# Tuning a nanobody against a DUF3842 family protein

The target is a DUF3842 family protein from Desulfotomaculaceae, possibly a single domain of it.

Target sequence: MRIAVVDGQGGGIGKHITEKLRREFPEDVEFLALGTNALATSVMLRAGANEGVTGENAVLYNAGRVDLIVGPISILFPKEIFARF

Starting nanobody (VHH), numbered sequentially along the chain: QVQLQESGGGLVQAGGSLRLSCVASGRIFSSDLMVWFRQAPGKERKFVAAIADERPFYAESVKGRFTISRDNAKNTVHLQMNSLKPEDTAVYYCHSINLNTLDAYWGKGTQVTVSS

Here is the predicted structure of the unmutated complex.
């Protein structure tokens, strides 16, 4: 199972989400950091994400290639099925 | 507060089947991720299966043998385990995590023992 964590700005919400999910899933689940900017991506990587990508195009591309997406509602993904969570 | 109660564990011969149930007392939101983990003695907890709404996900080691399902009317999640192997022997835990609030709950676990 591969979970994307999306954030922007300073990555604070994404950091919190990533830390919590890594604690719940210590192994066997991959976390992909989807940052709208490099700072947010970096913060989520330090929080325990396995990989990271930065930028709106990269976020959109990768959002269609994961099982679940988690992140603040203020970051909208057109037609993103996993954002229903 | 949510409480999770697993049932359906037991002793079964290799190649046999078991059906685990997890009943939630309290509110489970449709946005909750429902998960089965298992833990063998002296080992770390391992992901087995999850269901988000109606979409199931499986660990590679159980694909094709296990089926997760959710009955929202009964606040229940099931794990159908077929073609059981001794390697499947573990305590199986039901886990709930709300992806919006990050509230998370664990069941007490149910023992599954697969004999050769």
């Amino acid at each position: 199972m591969r979970i994307a964590v999306v954030d922007g700005q300073g990555g604070g919400i994404g950091k919190h989400i990533t830390e919590k999910l890594r604690r719940e899933f210590p192994e066997d689940v991959e976390f992909l950091a989807l940052g709208t900017n490099a700072l947010a991506t970096s913060v989520m990587l330090r929080a325990g994400a396995n990989e990271g990508v930065t930028g709106e195009n990269a976020v959109l591309y990768n959002a269609g290639r994961v099982d679940l997406i988690v992140g603040p509602i203020s970051i909208l993904f057109p037609k993103e099925i996993f954002a229903r969570f | 507060q949510v409480q999770l109660q697993e049932s359906g564990g037991g002793l079964v011969q290799a190649g046999g089947s078991l059906r685990l149930s997890c009943v939630a007392s309290g509110r489970i939101f449709s946005s909750d991720l429902m998960v089965w983990f298992r833990q063998a003695p002296g080992k770390e907890r391992k992901f087995v299966a999850a269901i988000a709404d109606e979409r199931p996900f499986y660990a590679e080691s159980v694909k094709g043998r296990f089926t997760i399902s959710r009955d929202n009317a009964k606040n229940t999640v099931h794990l159908q385990m077929n073609s059981l192997k001794p390697e499947d022997t573990a305590v199986y835990y039901c886990h709930s995590i709300n992806l919006n609030t990050l509230d998370a709950y664990w069941g007490k676990g149910t023992q599954v023992t697969v004999s050769s």

Nothing here comes from experiment: all structures and binding effects are computed predictions.

## 1. N100M

The binder's N100, in CDR3, has no consistent contact with the target. So, the N100M variant versus the starting design: the variant is predicted to bind tighter.

M100 grazes target I73, while binder F47 picks up target V29 and binder H95 settles against target E24. The benefit may come partly from these adjustments, since the methionine's own contact is so light. This becomes the best design so far.

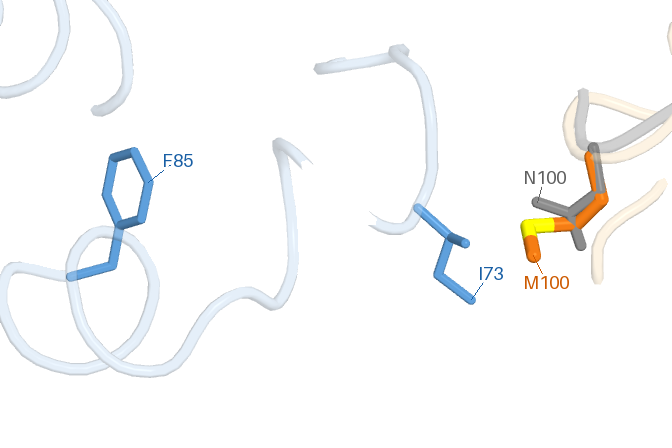
N100M near target I73 and F85, with the old side chain in gray, the new one in orange and target residues in blue. Only one of the repeated predictions is pictured each time, with dashes for its possible hydrogen bonds; the text goes by what most predictions agree on, which may be fewer bonds.

## 2. L33F+L99F

Binder L33, in CDR1, rests against target F25 and L68, and binder L99, in CDR3, against target V70. Introduce L33F+L99F and what you get is a steep decline in predicted binding.

The variant cannot be placed reliably on the target. Aromatic rings may be too bulky for these hydrophobic spots, though either substitution could be responsible. Both leucines stay.

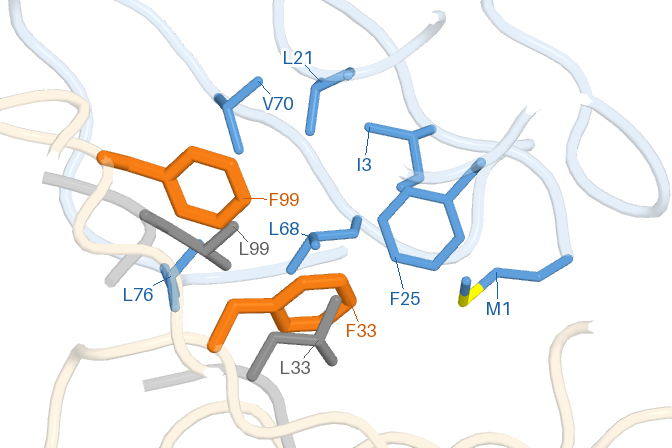
L33F+L99F, with target residues including F25, L68 and V70.

## 3. I97G

Binder I97, in CDR3, lightly brushes K20, L21 and E24 on a target helix. Once I97G is made, the binder is expected to grip the target far more loosely than the best design so far does.

No dependable binding arrangement emerges. Glycine removes the side chain and frees the backbone, so isoleucine probably fills space or steadies the loop more than its light contacts suggest. I97 is retained.

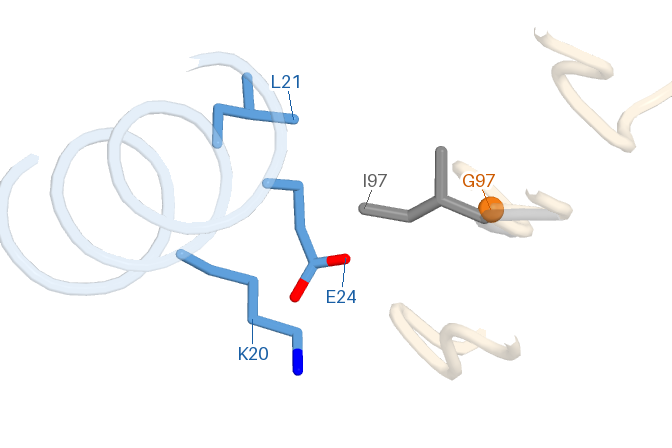
I97G overlaid on the earlier design's pose, beside target K20, L21 and E24.

## 4. H95R+I97W

Binder H95, in CDR3, lies against target E24 and hydrogen-bonds to it, while I97 skims the same helix. Set the H95R+I97W variant against the best design so far, and its predicted binding is much weaker.

Where it would sit is uncertain. Arginine can pair with glutamate in principle, but both replacements are larger and may crowd the helix. Neither is kept.

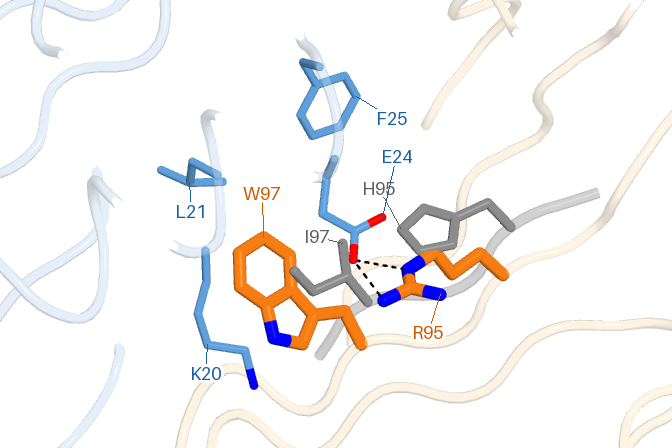
H95R+I97W next to target K20, L21, E24 and F25.

## 5. R55H

Binder R55, in CDR2, hydrogen-bonds to the backbone of target D67. Introduce R55H and what you get is essentially no shift in predicted binding.

H55 leans on target R84 and F85 instead. The new contact may offset the lost hydrogen bond, or this position may simply contribute little. With nothing gained, R55 stays.

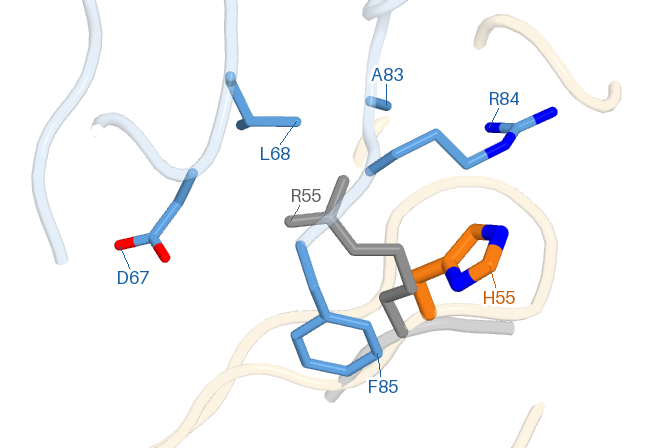
R55H, with target residues including D67, R84 and F85.

## 6. L99V

Binder L99 makes a hydrophobic contact with target V70. Once L99V is made, the modelled grip on the target is much looser than that of the best design so far.

The complex has no trustworthy geometry. Valine is still hydrophobic, but it is shorter and branches next to the backbone, so leucine's reach and shape probably matter. L99 remains.

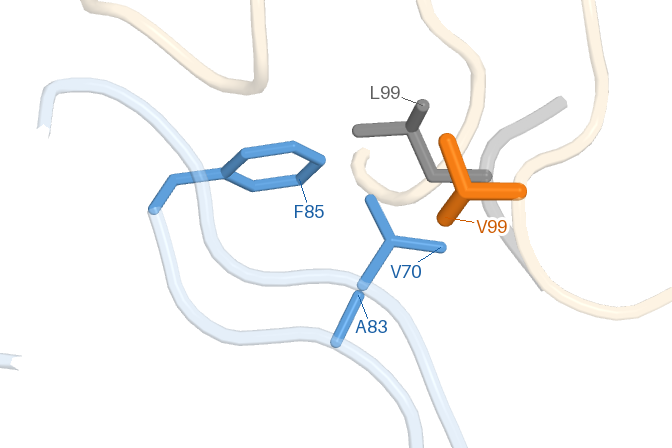
L99V alongside target V70, A83 and F85.

## 7. A52M

Binder A52, in CDR2, only just reaches target L68. So, the A52M variant versus the best design so far: they are predicted to bind about the same.

M52 nestles against target L68 and I81, and binder L102 gains contact with target H16. There is evidently room for a longer side chain, but the contacts don't explain why it brings no benefit. A52M is not carried forward.

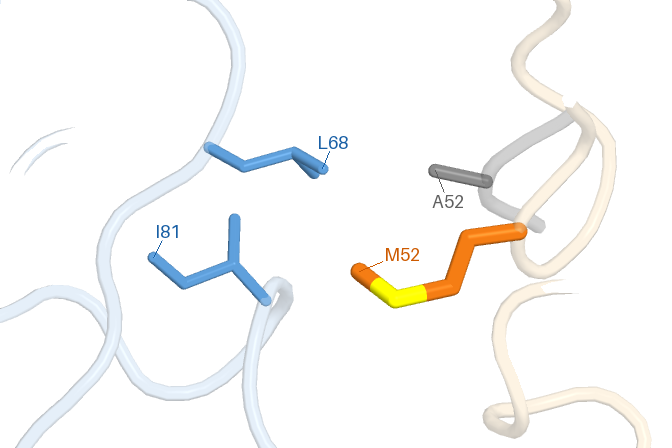
A52M beside target L68 and I81.

## 8. L33M

Binder L33 spans target F25 and L68. Introduce L33M and what you get is a decline in computed binding.

M33 holds on to F25 but loses L68. Leucine's branched end seems to bridge these residues better than a flexible, unbranched chain of similar size, so it stays.

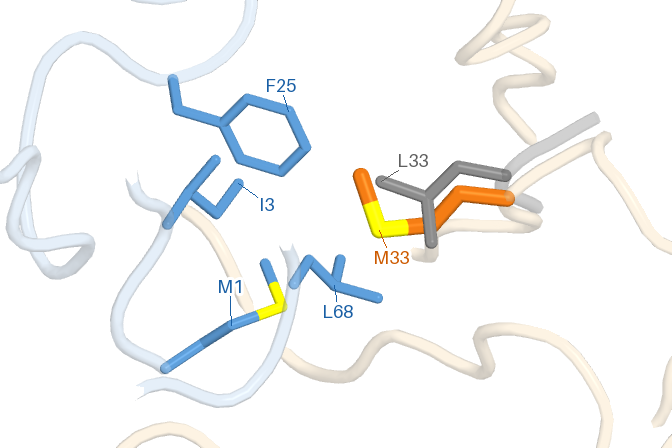
L33M among target M1, I3, F25 and L68.

## 9. F57M+I97N

Binder F57, in CDR2, covers target M1, D67 and L68, and binder I97 grazes target K20, L21 and E24. Once F57M+I97N is made, the binder is expected to hold the target more loosely than the best design so far does.

M57 keeps the phenylalanine's partners, while N97 makes faint contact with L21, E24 and F25. Binder A50 loses target M1, and binder H95 loses its hydrogen bond to E24. A polar amide may suit this largely hydrophobic spot poorly, but losing the ring at 57 could also contribute. The pair is dropped.

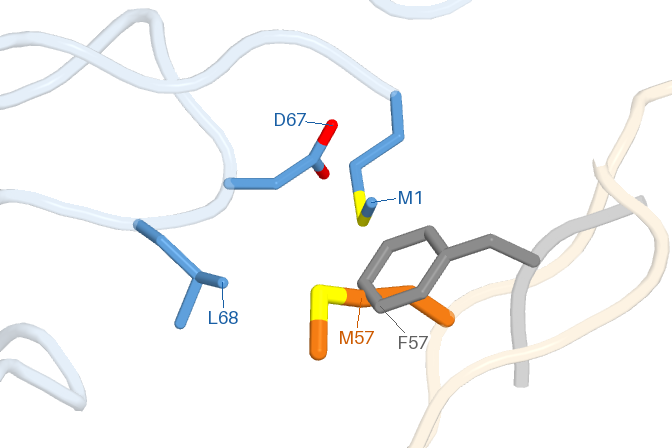
The F57M substitution beside target M1, D67 and L68.

## 10. A52L+I97M

Binder A52 and I97 both make only glancing contact, A52 with target L68 and I97 with target K20, L21 and E24. Compare the A52L+I97M variant with the best design so far, and the variant is predicted to bind tighter.

L52 now sits firmly against L68, and M97 lies along K20, L21, E24 and F25. Methionine can bend to follow the helix, meeting both hydrophobic residues and the carbon stems of charged ones. Better filling is the likely reason, though the credit cannot be divided. Both substitutions join N100M in the new best design so far.

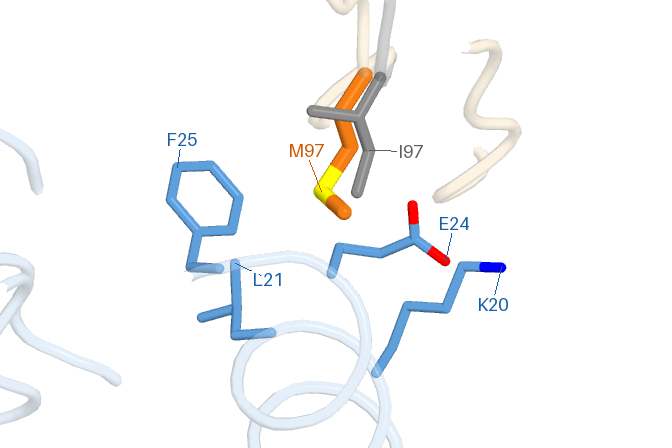
The I97M substitution with target K20, L21, E24 and F25.

## 11. L52P+M100N

Binder L52 contacts target L68, and in this design binder M100 rests on target I73. Introduce L52P+M100N and what you get is a sharp drop in predicted binding.

No convincing docking is found. Proline could distort CDR2, which makes it the likelier culprit given that the starting design docks with N100, but neither change is isolated here. The pair is discarded.

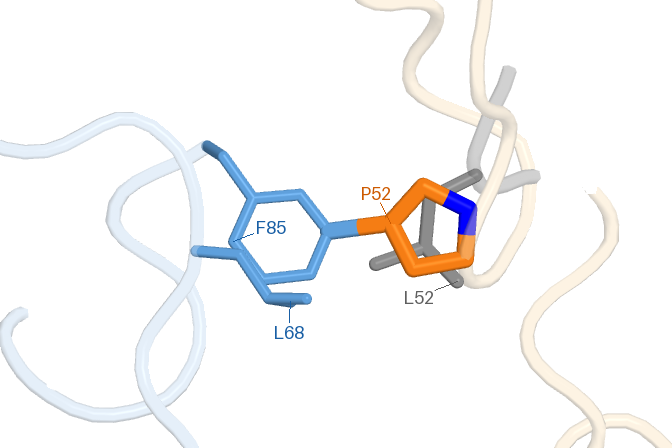
The L52P substitution near target L68 and F85.

## 12. L33V+A104Y

Binder L33 touches target F25 and L68, while binder A104, in CDR3, sits at the fringe of target K20 and E24. Once L33V+A104Y is made, the expected grip is far looser than that of the best design so far.

The variant's position on the target is unresolved. Valine may fall short of leucine's partners, tyrosine may collide with the helix, or both. Neither is adopted.

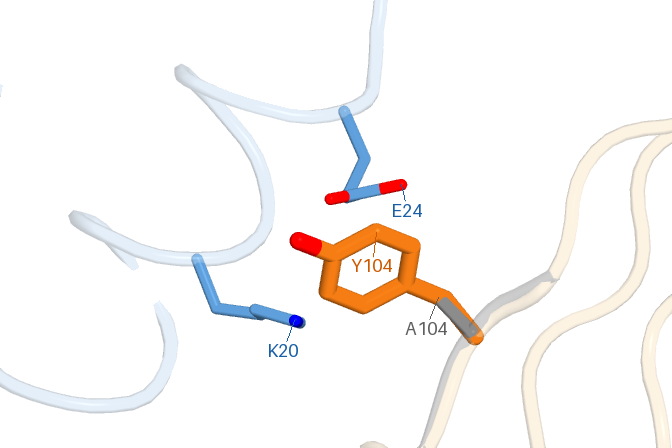
The A104Y substitution overlaid on the earlier design's pose, by target K20 and E24.

## 13. L52V+M97I

Binder L52 meets target L68, and binder M97 runs along target K20, L21, E24 and F25. So, the L52V+M97I variant versus the best design so far: the variant is predicted to bind weaker.

V52 has no lasting contact, and I97 keeps only F25. Elsewhere, binder L33 loses F25, binder F57 loses L68, and binder L99 moves from target V70 to L68. Side chains with less reach apparently let the whole interface shift. L52 and M97 stay.

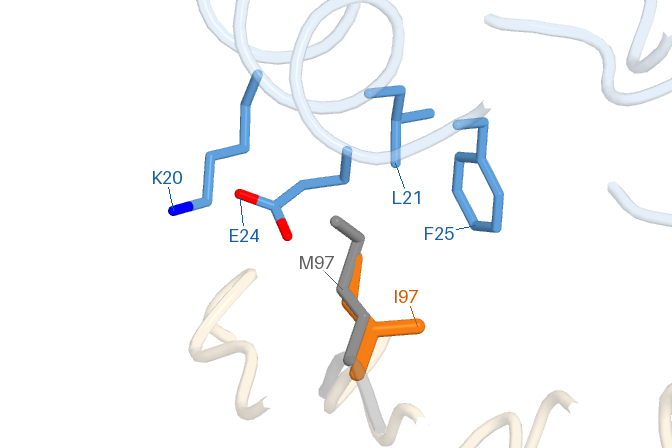
The M97I substitution against target K20, L21, E24 and F25.

## 14. A50F+M97Q

Binder A50, in CDR2, is in marginal contact with target M1, and M97 lines the target helix. Introduce A50F+M97Q and what you get is a large decline in modelled binding.

There is no reliable complex to inspect. Phenylalanine may not fit in alanine's space, and glutamine, though about as long as methionine, brings a polar tip toward target L21 and F25. Either could explain the result, and both are left behind.

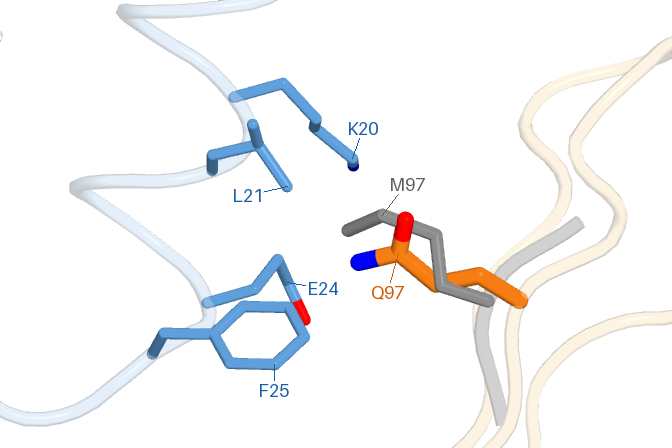
The M97Q substitution overlaid on the earlier design's pose, with target K20, L21, E24 and F25.

## 15. F57Y+L102V

Binder F57 lies over target M1, D67 and L68, and binder L102, in CDR3, against target I17 and K20. Once F57Y+L102V is made, the binder is predicted to grip much more loosely than the best design so far does.

Its placement becomes unclear. The added hydroxyl may be hard to accommodate, or valine may fail to reach the helix. F57 and L102 remain.

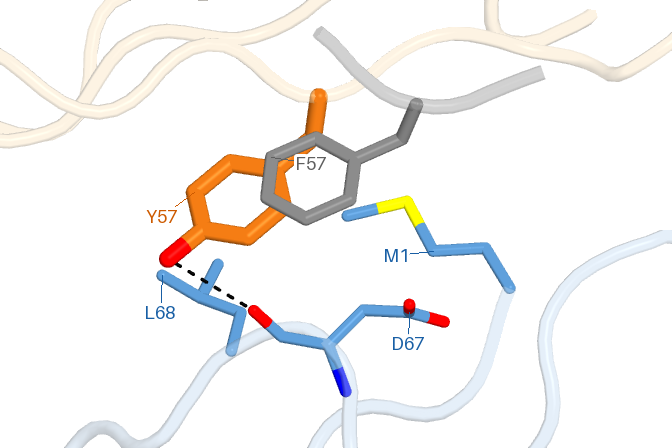
The F57Y substitution with target M1, D67 and L68.

## 16. V35M+F57H

Binder V35, in CDR1, touches target F25, and binder F57 contacts target M1, D67 and L68. Next to the best design so far, the V35M+F57H variant is predicted to bind far more weakly.

M35 reaches M1 as well as F25, and binder H95 gains F25, but H57 keeps only D67. Binder L33, F47 and L52 lose target F25, V29 and L68 respectively. A more polar ring at 57 and extra bulk at 35 could each disrupt this hydrophobic cluster. Neither is kept.

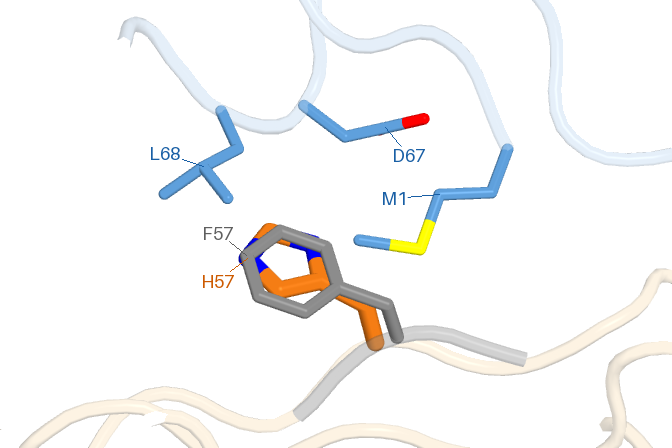
The F57H substitution near target M1, D67 and L68.

## 17. L33K

Binder L33 sits against the hydrophobic pair of target F25 and L68. Introduce L33K and what you get is a major fall in predicted binding.

No credible bound arrangement results. Lysine would probably bury a charge among nonpolar side chains, which is costly without an acidic partner. L33 stays.

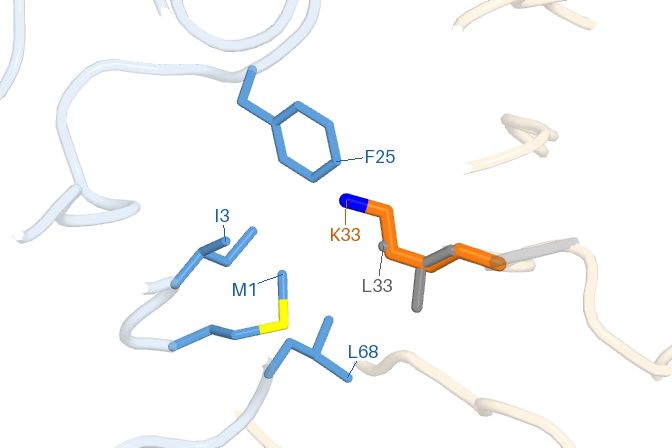
L33K overlaid on the earlier design's pose, among target M1, I3, F25 and L68.

## 18. V35T+M100N

Binder V35 rests on target F25, and binder M100 on target I73. Once V35T+M100N is made, the binder is expected to grip the target more tightly than the best design so far does.

T35 only grazes F25, and N100 has no persistent partner, so the contacts don't explain the gain. N100M helped earlier, which hints that T35 is responsible, but the background has changed and V35T is never tested alone. Both substitutions are kept.

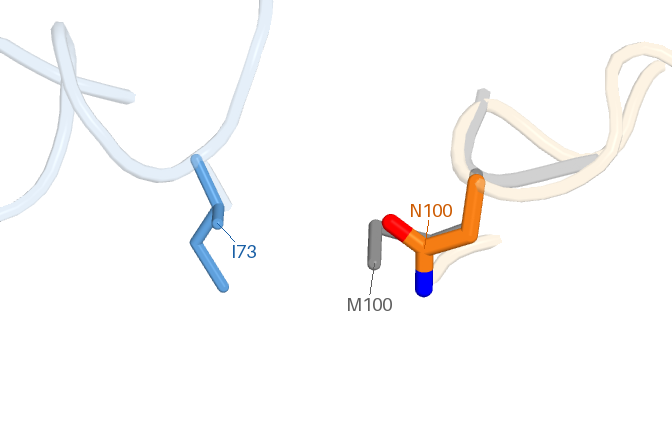
The M100N substitution near target I73.

## The overall best design

Variant 18 is the overall best. With position 100 back to asparagine, it differs from the start by V35T+A52L+I97M. Its predicted binding is far better than the starting design's, and confidence in the modelled interface is moderate.

Final sequence: QVQLQESGGGLVQAGGSLRLSCVASGRIFSSDLMTWFRQAPGKERKFVAAILDERPFYAESVKGRFTISRDNAKNTVHLQMNSLKPEDTAVYYCHSMNLNTLDAYWGKGTQVTVSS

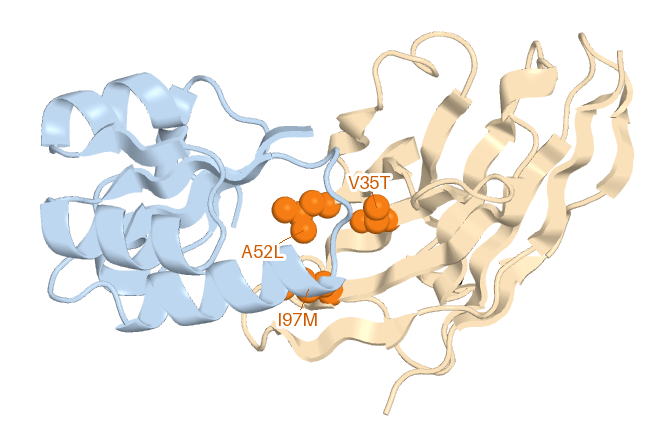
The final complex, with the target in pale blue, the binder in pale orange and the side chains that differ from the start as orange spheres.

## What this target wants from a binder

The predictions favor well-fitted hydrophobic side chains over target M1, F25, L68 and V70. Binder L33, F57 and L99 cover this patch, helped by framework F37 and F47. The evidence is clearest for leucine at 33 and 99, where every single substitution tried lowers predicted binding.

Along the target helix from H16 to E24, they favor a long, flexible, nonpolar residue at binder position 97, as in M97, with L102 alongside. Binder H95 and W106 supply hydrogen bonds to target E24 and look worth preserving.

Binder positions 55 and 100 appear more forgiving. Leucine at 52 and threonine at 35 belong to the best design, but each arrived with another substitution and neither is a prominent contact in the final model.

The predictions argue against a charge at 33, glycine at 97 and shortening L99. Judging from paired substitutions only, also be wary of bulky aromatics at 33, 50, 97, 99 or 104, polar residues at 57 or 97, and proline at 52.